The binder covered a largely β-stranded surface of human Grifin (GRIFIN), a galectin-related protein of the eye lens. Charged, polar and hydrophobic side chains lay side by side across these strands and the loops around them.

Target sequence: MAVQSKAFCAGGLAPGWKLLVQGHADSGEDRFETNFLLETGDIAFHIKPRFSSATVVGNAFQYGRWGPEQVSSIFPLAPGEPFEIEVSWDAEHFHVYAPEHKVLQFPCRQRPLGATTRVRVLSDHCLAQVELAKRGLSWGDRGY

The binder was a nanobody (VHH) of 119 residues, numbered sequentially along the chain rather than by an antibody scheme.

Starting design: QVQLVESGGALVQPGGSLRLSCAASGFTFSDHDMRWYRQAPGKEREWVAYISKDSGSTTYEDSVKGRFTISRDDARNTVYLQMNSLKPEDTAVYYCAKMGSYDRGFDYWGQGTQVTVSS

This is the structural model for those sequences.
């Protein structure tokens, strides 16, 4: 699984921004994940779709260990189809959306959000776009 | 198969220095963040140091900051921990670690190398 995109957030993550990932699910392989990292190498939020179980998993990595999984049965990907996933955040949660679906709401296990300074997207799927954007600027309110 | 082999642990006096090495094989070393952990007798394993794969970013647990330095040599597939101004509290088995992919296991560990700081 290769890193297809990464971004540095100087000053860390701020509310009012989002990550947009658009791509094409070339197969039903479980080879797509996104990690929001701290300088320490901890992961504030890990998100991974699992085709094998048709679920989306959220977790965090702190103090050298993964925490308990949060699992959603809302699975907005299909093999051979385009997909779009949006991750936004506020002081208390990461929010994951797909068109017409709220997929997952994951409580922040690390504070402050500004300590999270890197985003890595790893994928074997073909990605068309990976973008950090201010919410409501580029494509308006999605009405989720 | 992922293998991590730590070496360089020894008995040293307080105030002394050691350099630990971790030889890695079975994966593309330059693509991975690396970490050092330690475990004292009767205690939980604790994180000590981190080095990122591509930015040279390094971070340290507070009690070792300023005394320990993590570094890497991607040509030799090796991560190092230079430990200076050693204290009796640094006595532990030291492990290097590689995080696995989320669904294939979380971490791979070496067998560890014993560091003992005693007068």
């Amino acid at each position: 699984m290769a890193v297809q995109s990464k971004a540095f957030c100087a000053g860390g993550l701020a509310p009012g921004w989002k990550l947009l990932v658009q791509g094409h699910a070339d197969s039903g392989e479980d080879r797509f994940e996104t990690n929001f990292l701290l300088e320490t190498g901890d992961i504030a939020f890990h998100i991974k779709p699992r085709f094998s179980s048709a679920t989306v998993v959220g977790n965090a990595f702190q103090y050298g260990r993964w925490g308990p999984e949060q699992v959603s049965s809302i699975f907005p990907l299909a093999p051979g189809e385009p997909f779009e996933i949006e991750v936004s955040w506020d002081a208390e949660h990461f929010h994951v959306y797909a068109p017409e679906h709220k997929v997952l709401q994951f409580p922040c296990r690390q504070r402050p959000l500004g300590a999270t300074t890197r985003v890595r997207v790893l994928s074997d799927h073909c990605l068309a776009q990976v973008e950090l954007a201010k919410r409501g600027l580029s494509w308006g309110d999605r009405g989720y | 198969q992922v293998q991590l082999v730590e070496s360089g642990g020894a008995l040293v006096q307080p105030g002394g220095s050691l350099r630990l090495s971790c030889a890695a094989s079975g994966f593309t070393f330059s693509d991975h963040d690396m970490r050092w952990y330690r475990q004292a007798p009767g205690k939980e394993r604790e994180w000590v140091a981190y080095i990122s794969k591509d930015s040279g970013s390094t971070t340290y647990e507070d009690s070792v900051k300023g005394r320990f330095t993590i570094s890497r040599d991607d040509a030799r597939n090796t991560v190092y921990l230079q430990m200076n101004s050693l204290k009796p509290e640094d006595t532990a088995v030291y492990y290097c670690a590689k995080m696995g992919s989320y669904d294939r296991g979380f971490d791979y560990w070496g067998q560890g190398t014993q560091v003992t700081v005693s007068s």

All structures were computed, as was every judgement of stronger, weaker or unchanged binding; nothing was measured. Each candidate was made from the current lead and compared with it, beginning with the starting design.

The first candidate carried Asp31→Asn + Phe106→Leu, in CDR1 and CDR3 respectively. Neither original residue had a steady contact with the target. The computed verdict on the pair was reduced binding. The variant could not be placed reliably on Grifin, so the contacts offered no explanation, and neither edit could be blamed alone. Both were dropped.

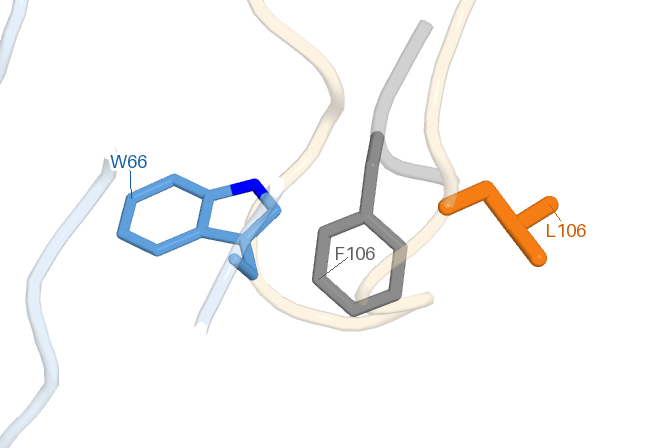
Phe106→Leu is shown near target Trp66, with the old side chain in gray, the new one in orange and target residues in blue. Dashes in these pictures mark polar contacts in a single prediction; a bond that most other predictions lack is treated as absent in the text.

Next came Asp31→Ser + Ser101→Trp, again replacing a CDR1 and a CDR3 residue that made no consistent target contact. If these edits were introduced, binding was predicted to improve greatly. Binder Ser31 still had no steady partner, but Trp101 lay against target Met1, Arg31, Glu33, Leu122, Ser123 and Asp124. Its broad indole ring probably covered surface that serine could not reach, although the two edits were never tested apart. This candidate became the current lead.

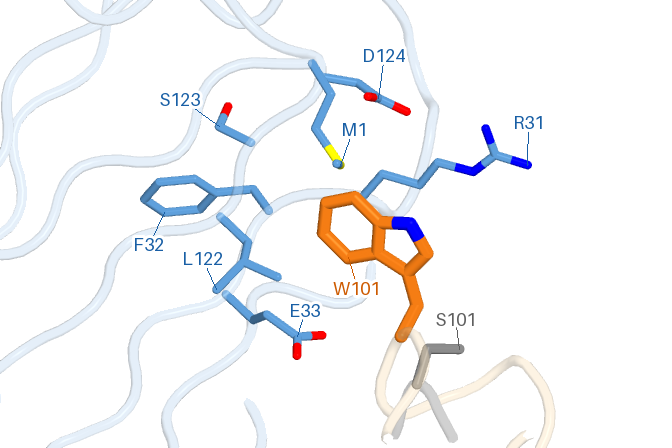
Ser101→Trp is shown with target Met1, Arg31, Phe32, Glu33, Leu122, Ser123 and Asp124.

Phe106→Val changed a CDR3 residue that, in the current lead, rested on target Trp66. For this binder, the edit was predicted to hinder binding severely. No dependable model of the complex emerged. Valine is short and branched, and presumably could not replace the contact between two aromatic rings. Phe106 was retained.

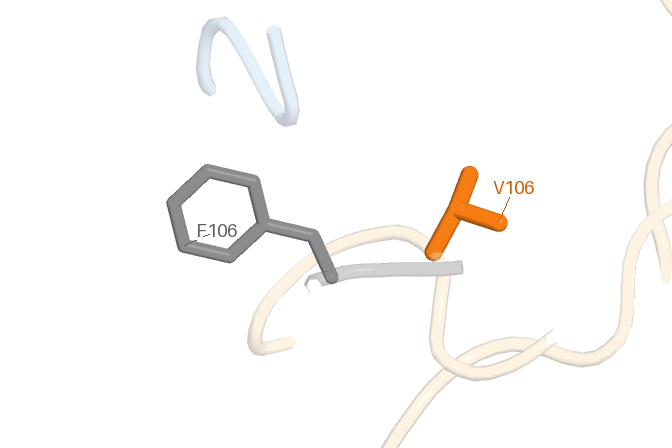
Phe106→Val is shown with the old binder laid onto the new pose and no target residue near enough to draw.

Tyr102→Trp altered a CDR3 residue with many partners. The tyrosine sat against target His46, Lys48, Val57, Asn59, Trp66 and Glu69, hydrogen-bonded to Asn59 and Glu69, and made a backbone hydrogen bond to target Glu33. There was reason to expect that the edit made binding weaker. The modelled binder adopted a different pose, with Trp102 against target Lys18, Leu19, Leu20, Glu86, Glu131 and Ala133 and hydrogen-bonded to Glu86. A larger ring without the hydroxyl probably fitted the original site poorly. The current lead stood.

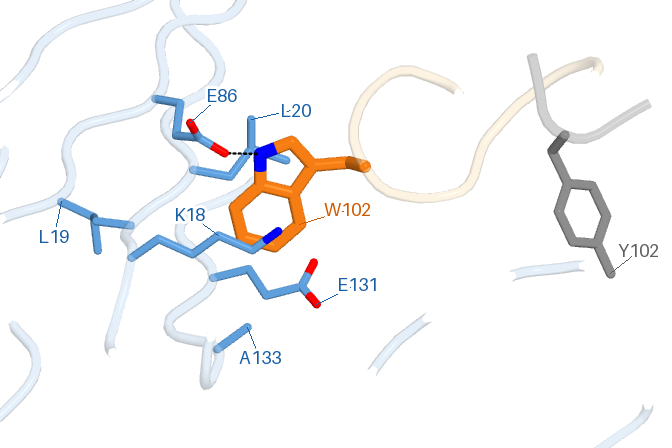
Tyr102→Trp is shown with target Lys18, Leu19, Leu20, Glu86, Glu131 and Ala133, the old binder laid onto the new pose.

In CDR2, Thr59→Ser removed a methyl group from a residue that touched target Thr40 and hydrogen-bonded to its backbone. The edit rendered the binder more potent in predicted binding. Serine kept both interactions, and nearby binder Ser57 gained a hydrogen bond to target Glu39. The smaller side chain may have let CDR2 settle more comfortably against this target loop while preserving the hydroxyl. The edit was carried into the current lead.

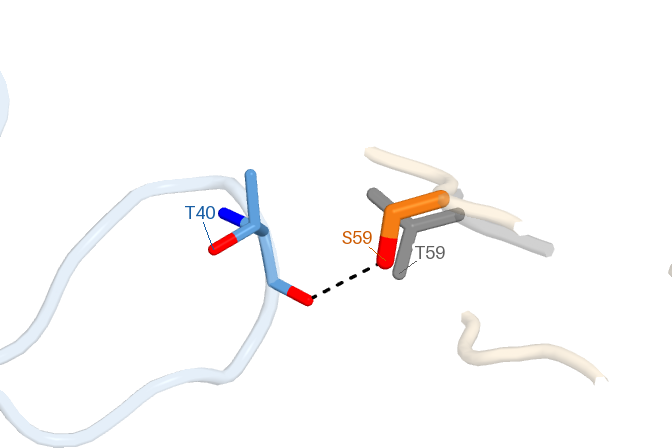
Thr59→Ser is shown beside target Thr40.

Lys53→Glu reversed the charge of a CDR2 residue that had no stable target contact. Modelled in complex with Grifin, the variant was seemingly a weaker binder. Glu53 nevertheless formed salt bridges with target Lys6 and Arg120. Elsewhere, binder Met99 reached target Trp66, binder Arg104 paired with target Glu29, and binder Trp101 exchanged target Ser123 for Ala2. However, binder Trp47 lost target Tyr63, and binder Ser57 lost its hydrogen bond to target Glu39. Accommodating the long glutamate may have shifted the binder at a cost greater than the gains. The edit was not kept.

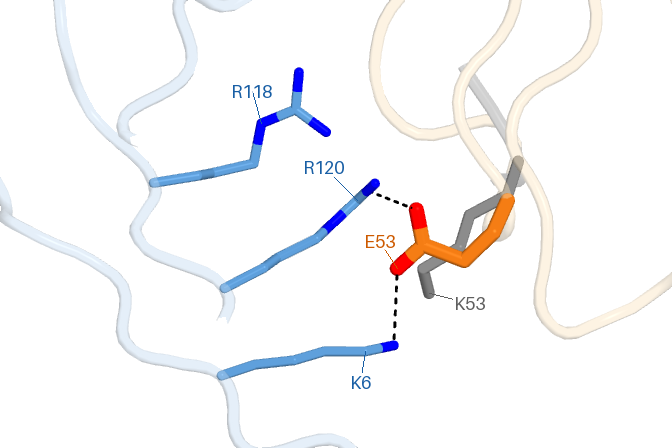
Lys53→Glu is shown with target Lys6, Arg118 and Arg120.

Met99→Val shortened a CDR3 side chain that lay on target Ile43 and Phe61. The computed verdict was sharply reduced binding. The model gave no trustworthy placement from which to read new contacts. Valine is also hydrophobic, but it likely lacked the reach and flexibility that methionine brought to this patch. Met99 stayed.

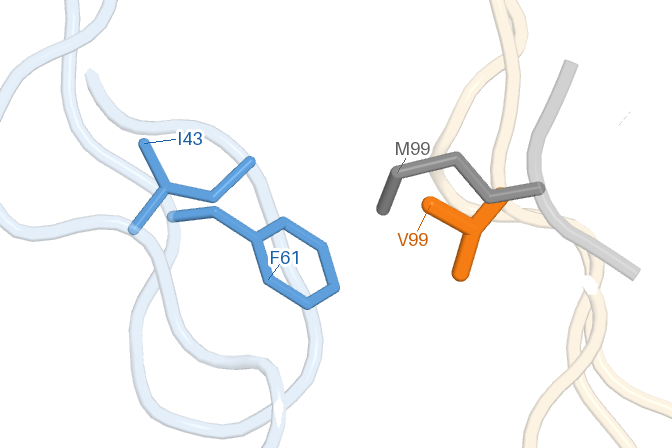
Met99→Val is shown with target Ile43 and Phe61.

Ser59→Lys replaced the CDR2 serine that touched target Thr40 and hydrogen-bonded to its backbone. With this edit introduced, binding was expected to weaken greatly. The binder's position on the target became uncertain. Threonine and serine had both offered a hydroxyl close to the main chain, and a long, charged lysine probably could not fit the same close approach. The current lead kept Ser59.

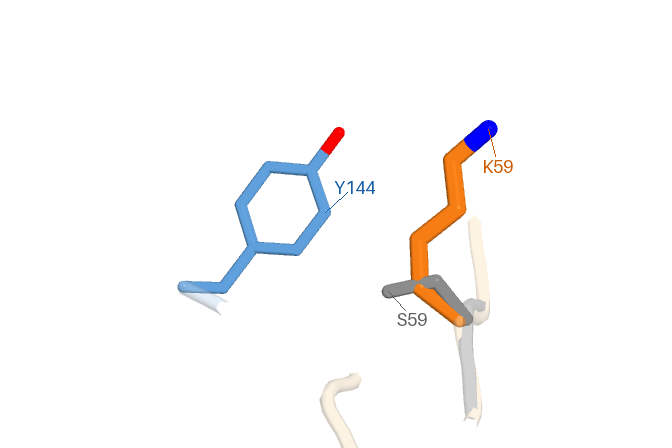
Ser59→Lys is shown with target Tyr144, the old binder laid onto the new pose.

Tyr102→Ser kept a hydroxyl but removed the CDR3 ring that sat among target His46, Lys48, Val57 and Trp66 and presented its own hydroxyl toward target Asn59 and Glu69. For this binder, the edit hindered predicted binding by a wide margin. No convincing bound arrangement was found. The likely reason was that serine could neither fill the site nor reach the tyrosine's polar partners. The candidate was set aside.

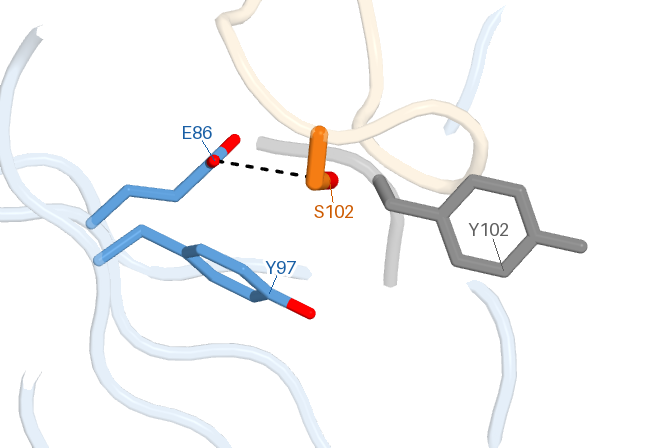
Tyr102→Ser is shown with target Glu86 and Tyr97, the old binder laid onto the new pose.

Lys53→Asn put a short, neutral amide in place of the CDR2 lysine, which had no regular partner on the target. There was reason to expect that this made binding neither stronger nor weaker. Asn53 only grazed target Lys6, Arg118 and Arg120. Binder Ser31 gained a backbone hydrogen bond to target Gln4, binder Asp54 paired with target Lys6, and binder Met99 reached target Trp66, while binder Trp47 lost target Tyr63. These shifts apparently balanced, suggesting that removing the positive charge near this basic patch was not enough by itself. The current lead was unchanged.

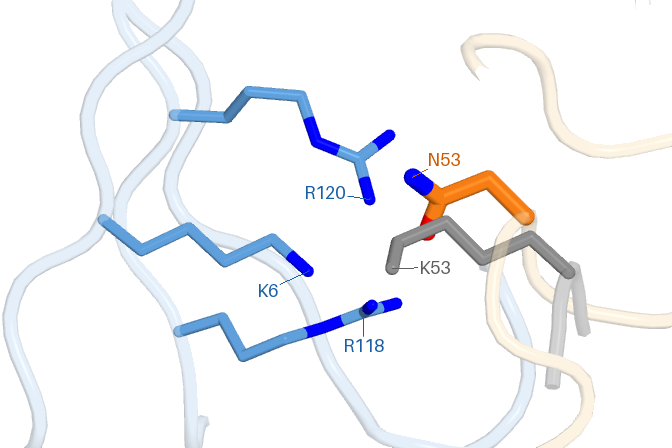
Lys53→Asn is shown with target Lys6, Arg118 and Arg120.

Lys53→Asp replaced the same unengaged lysine with a short acidic residue. In the prediction, this rendered the nanobody a more potent binder. Asp53 formed salt bridges with target Lys6 and Arg120, binder Ser31 gained a backbone hydrogen bond to target Gln4, and binder Trp101 added target Ala2. Glutamate had made the same bridges while losing other contacts, and asparagine had offered similar size without the charge. Aspartate therefore seemed to supply the charge at a length that left the surrounding interface intact. This candidate became the current lead.

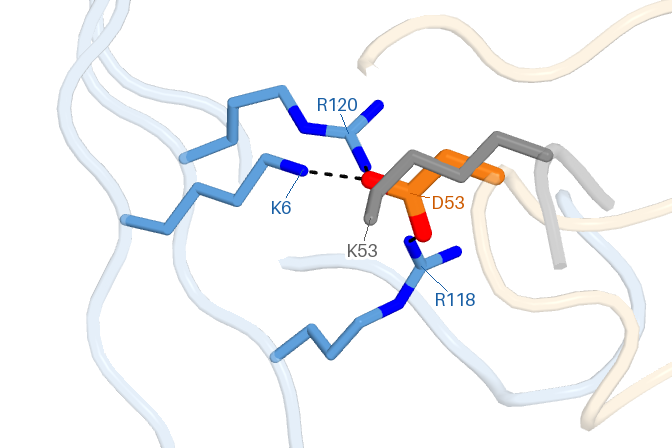
Lys53→Asp is shown with target Lys6, Arg118 and Arg120.

Met99→Phe introduced a ring where the CDR3 methionine contacted target Ile43 and Phe61. The modelled variant appeared to be a weaker binder. Phe99 kept target Ile43 but touched Trp66 in place of Phe61. Binder Asp33 lost its salt bridge to target Arg118, and binder Trp47 and Trp101 lost target Tyr63 and Ala2, respectively. Binder Glu44 gained a bridge to target Arg65, but binder Asp103 came near the like-charged target Asp30. Together with the valine result, this suggested that the patch suited a long, flexible side chain more than hydrophobicity as such. The edit was dropped.

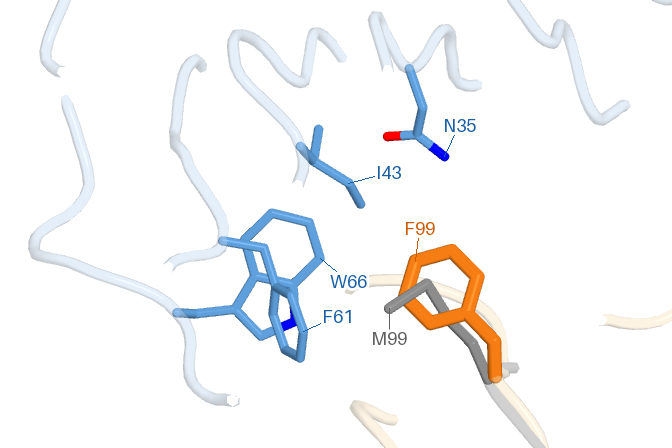
Met99→Phe is shown with target Asn35, Ile43, Phe61 and Trp66.

Tyr102→Gln placed a flexible amide at the CDR3 position where tyrosine lay among target His46, Lys48, Val57 and Trp66 and hydrogen-bonded to Asn59 and Glu69. The verdict was a predicted reduction in binding. Gln102 made backbone hydrogen bonds to target Glu33 and Lys48, hydrogen-bonded to His46 and touched His46 and Trp66, but no longer engaged Val57, Asn59 or Glu69. Contacts elsewhere were both gained and lost, with binder Met99 leaving target Phe61. Glutamine seemed to replace only part of what the ring and hydroxyl provided, and Tyr102 remained.

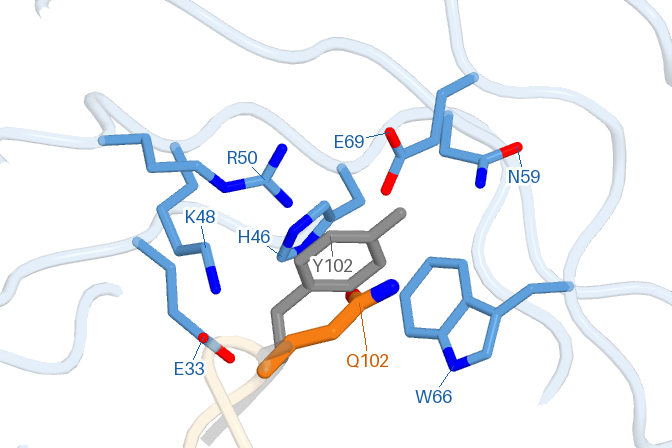
Tyr102→Gln is shown with target Glu33, His46, Lys48, Arg50, Asn59, Trp66 and Glu69.

Asp103→Tyr changed a CDR3 residue that touched target Lys48 and formed a salt bridge with target Arg50, while lying near the like-charged target Glu69. If this edit was introduced, binding was predicted to stay about the same. Tyr103 took up much of its neighbour's role, contacting target His46, Lys48, Trp66 and Glu69 and hydrogen-bonding to Asn59, Glu69 and, through the backbone, Glu33. Binder Tyr102 now lay against target Arg31 and Phe32. The loop had apparently shifted to seat a different tyrosine in the same site, giving up the bridge to target Arg50 and some outlying contacts for no net gain. The edit was not carried forward.

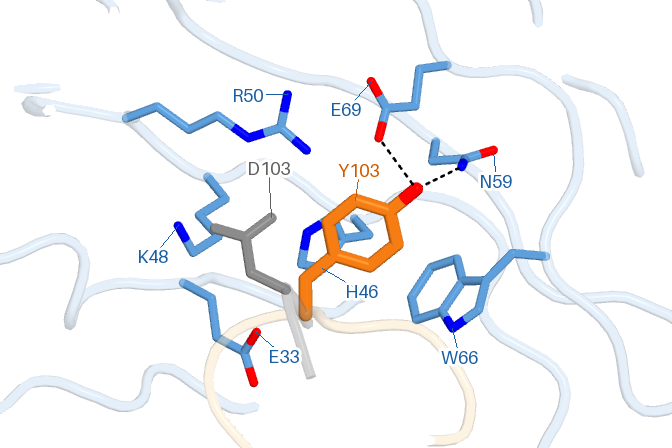
Asp103→Tyr is shown with target Glu33, His46, Lys48, Arg50, Asn59, Trp66 and Glu69.

The best design overall carried Asp31→Ser + Lys53→Asp + Thr59→Ser + Ser101→Trp. Its predicted binding was far better than that of the starting design, and its interface was modelled with confidence.

Final design: QVQLVESGGALVQPGGSLRLSCAASGFTFSSHDMRWYRQAPGKEREWVAYISDDSGSTSYEDSVKGRFTISRDDARNTVYLQMNSLKPEDTAVYYCAKMGWYDRGFDYWGQGTQVTVSS

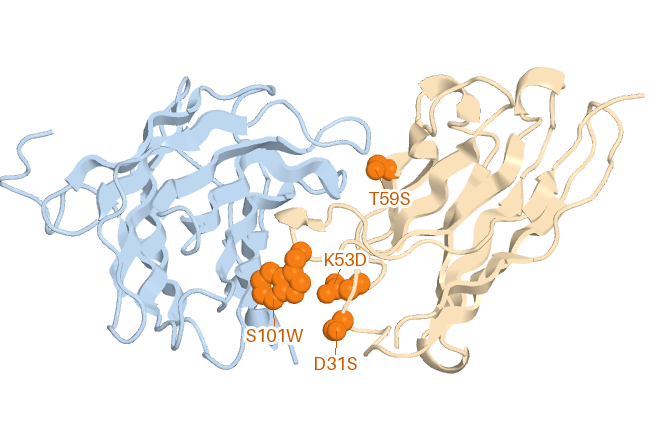
The whole final complex is shown with the target in pale blue, the binder in pale orange and the side chains that differ from the start as orange spheres.

Taken together, the predictions favored a CDR3 built around a tyrosine at binder position 102, with its ring against target His46 and Trp66 and hydrogen bonds to target Asn59 and Glu69. They also favored flexible methionine at 99 over target Ile43 and Phe61, and phenylalanine at 106 near the target's aromatic residues. Tryptophan at 101 covered a broad adjoining patch, although its benefit was seen only alongside binder Ser31. Binder position 103 tolerated either aspartate or tyrosine.

Outside CDR3, the predictions favored a short acid at binder position 53, facing target Lys6 and Arg120, and a small hydroxyl residue at 59, against target Thr40. Binder Asp33, Arg35, Tyr37, Trp47 and Tyr50 supported the modelled interface but were never varied. The choices to avoid in the binder were valine or phenylalanine at 99, tryptophan, serine or glutamine at 102, valine and possibly leucine at 106, lysine at 59, and glutamate at 53, where a complementary charge seemed to help only on a side chain of suitable length.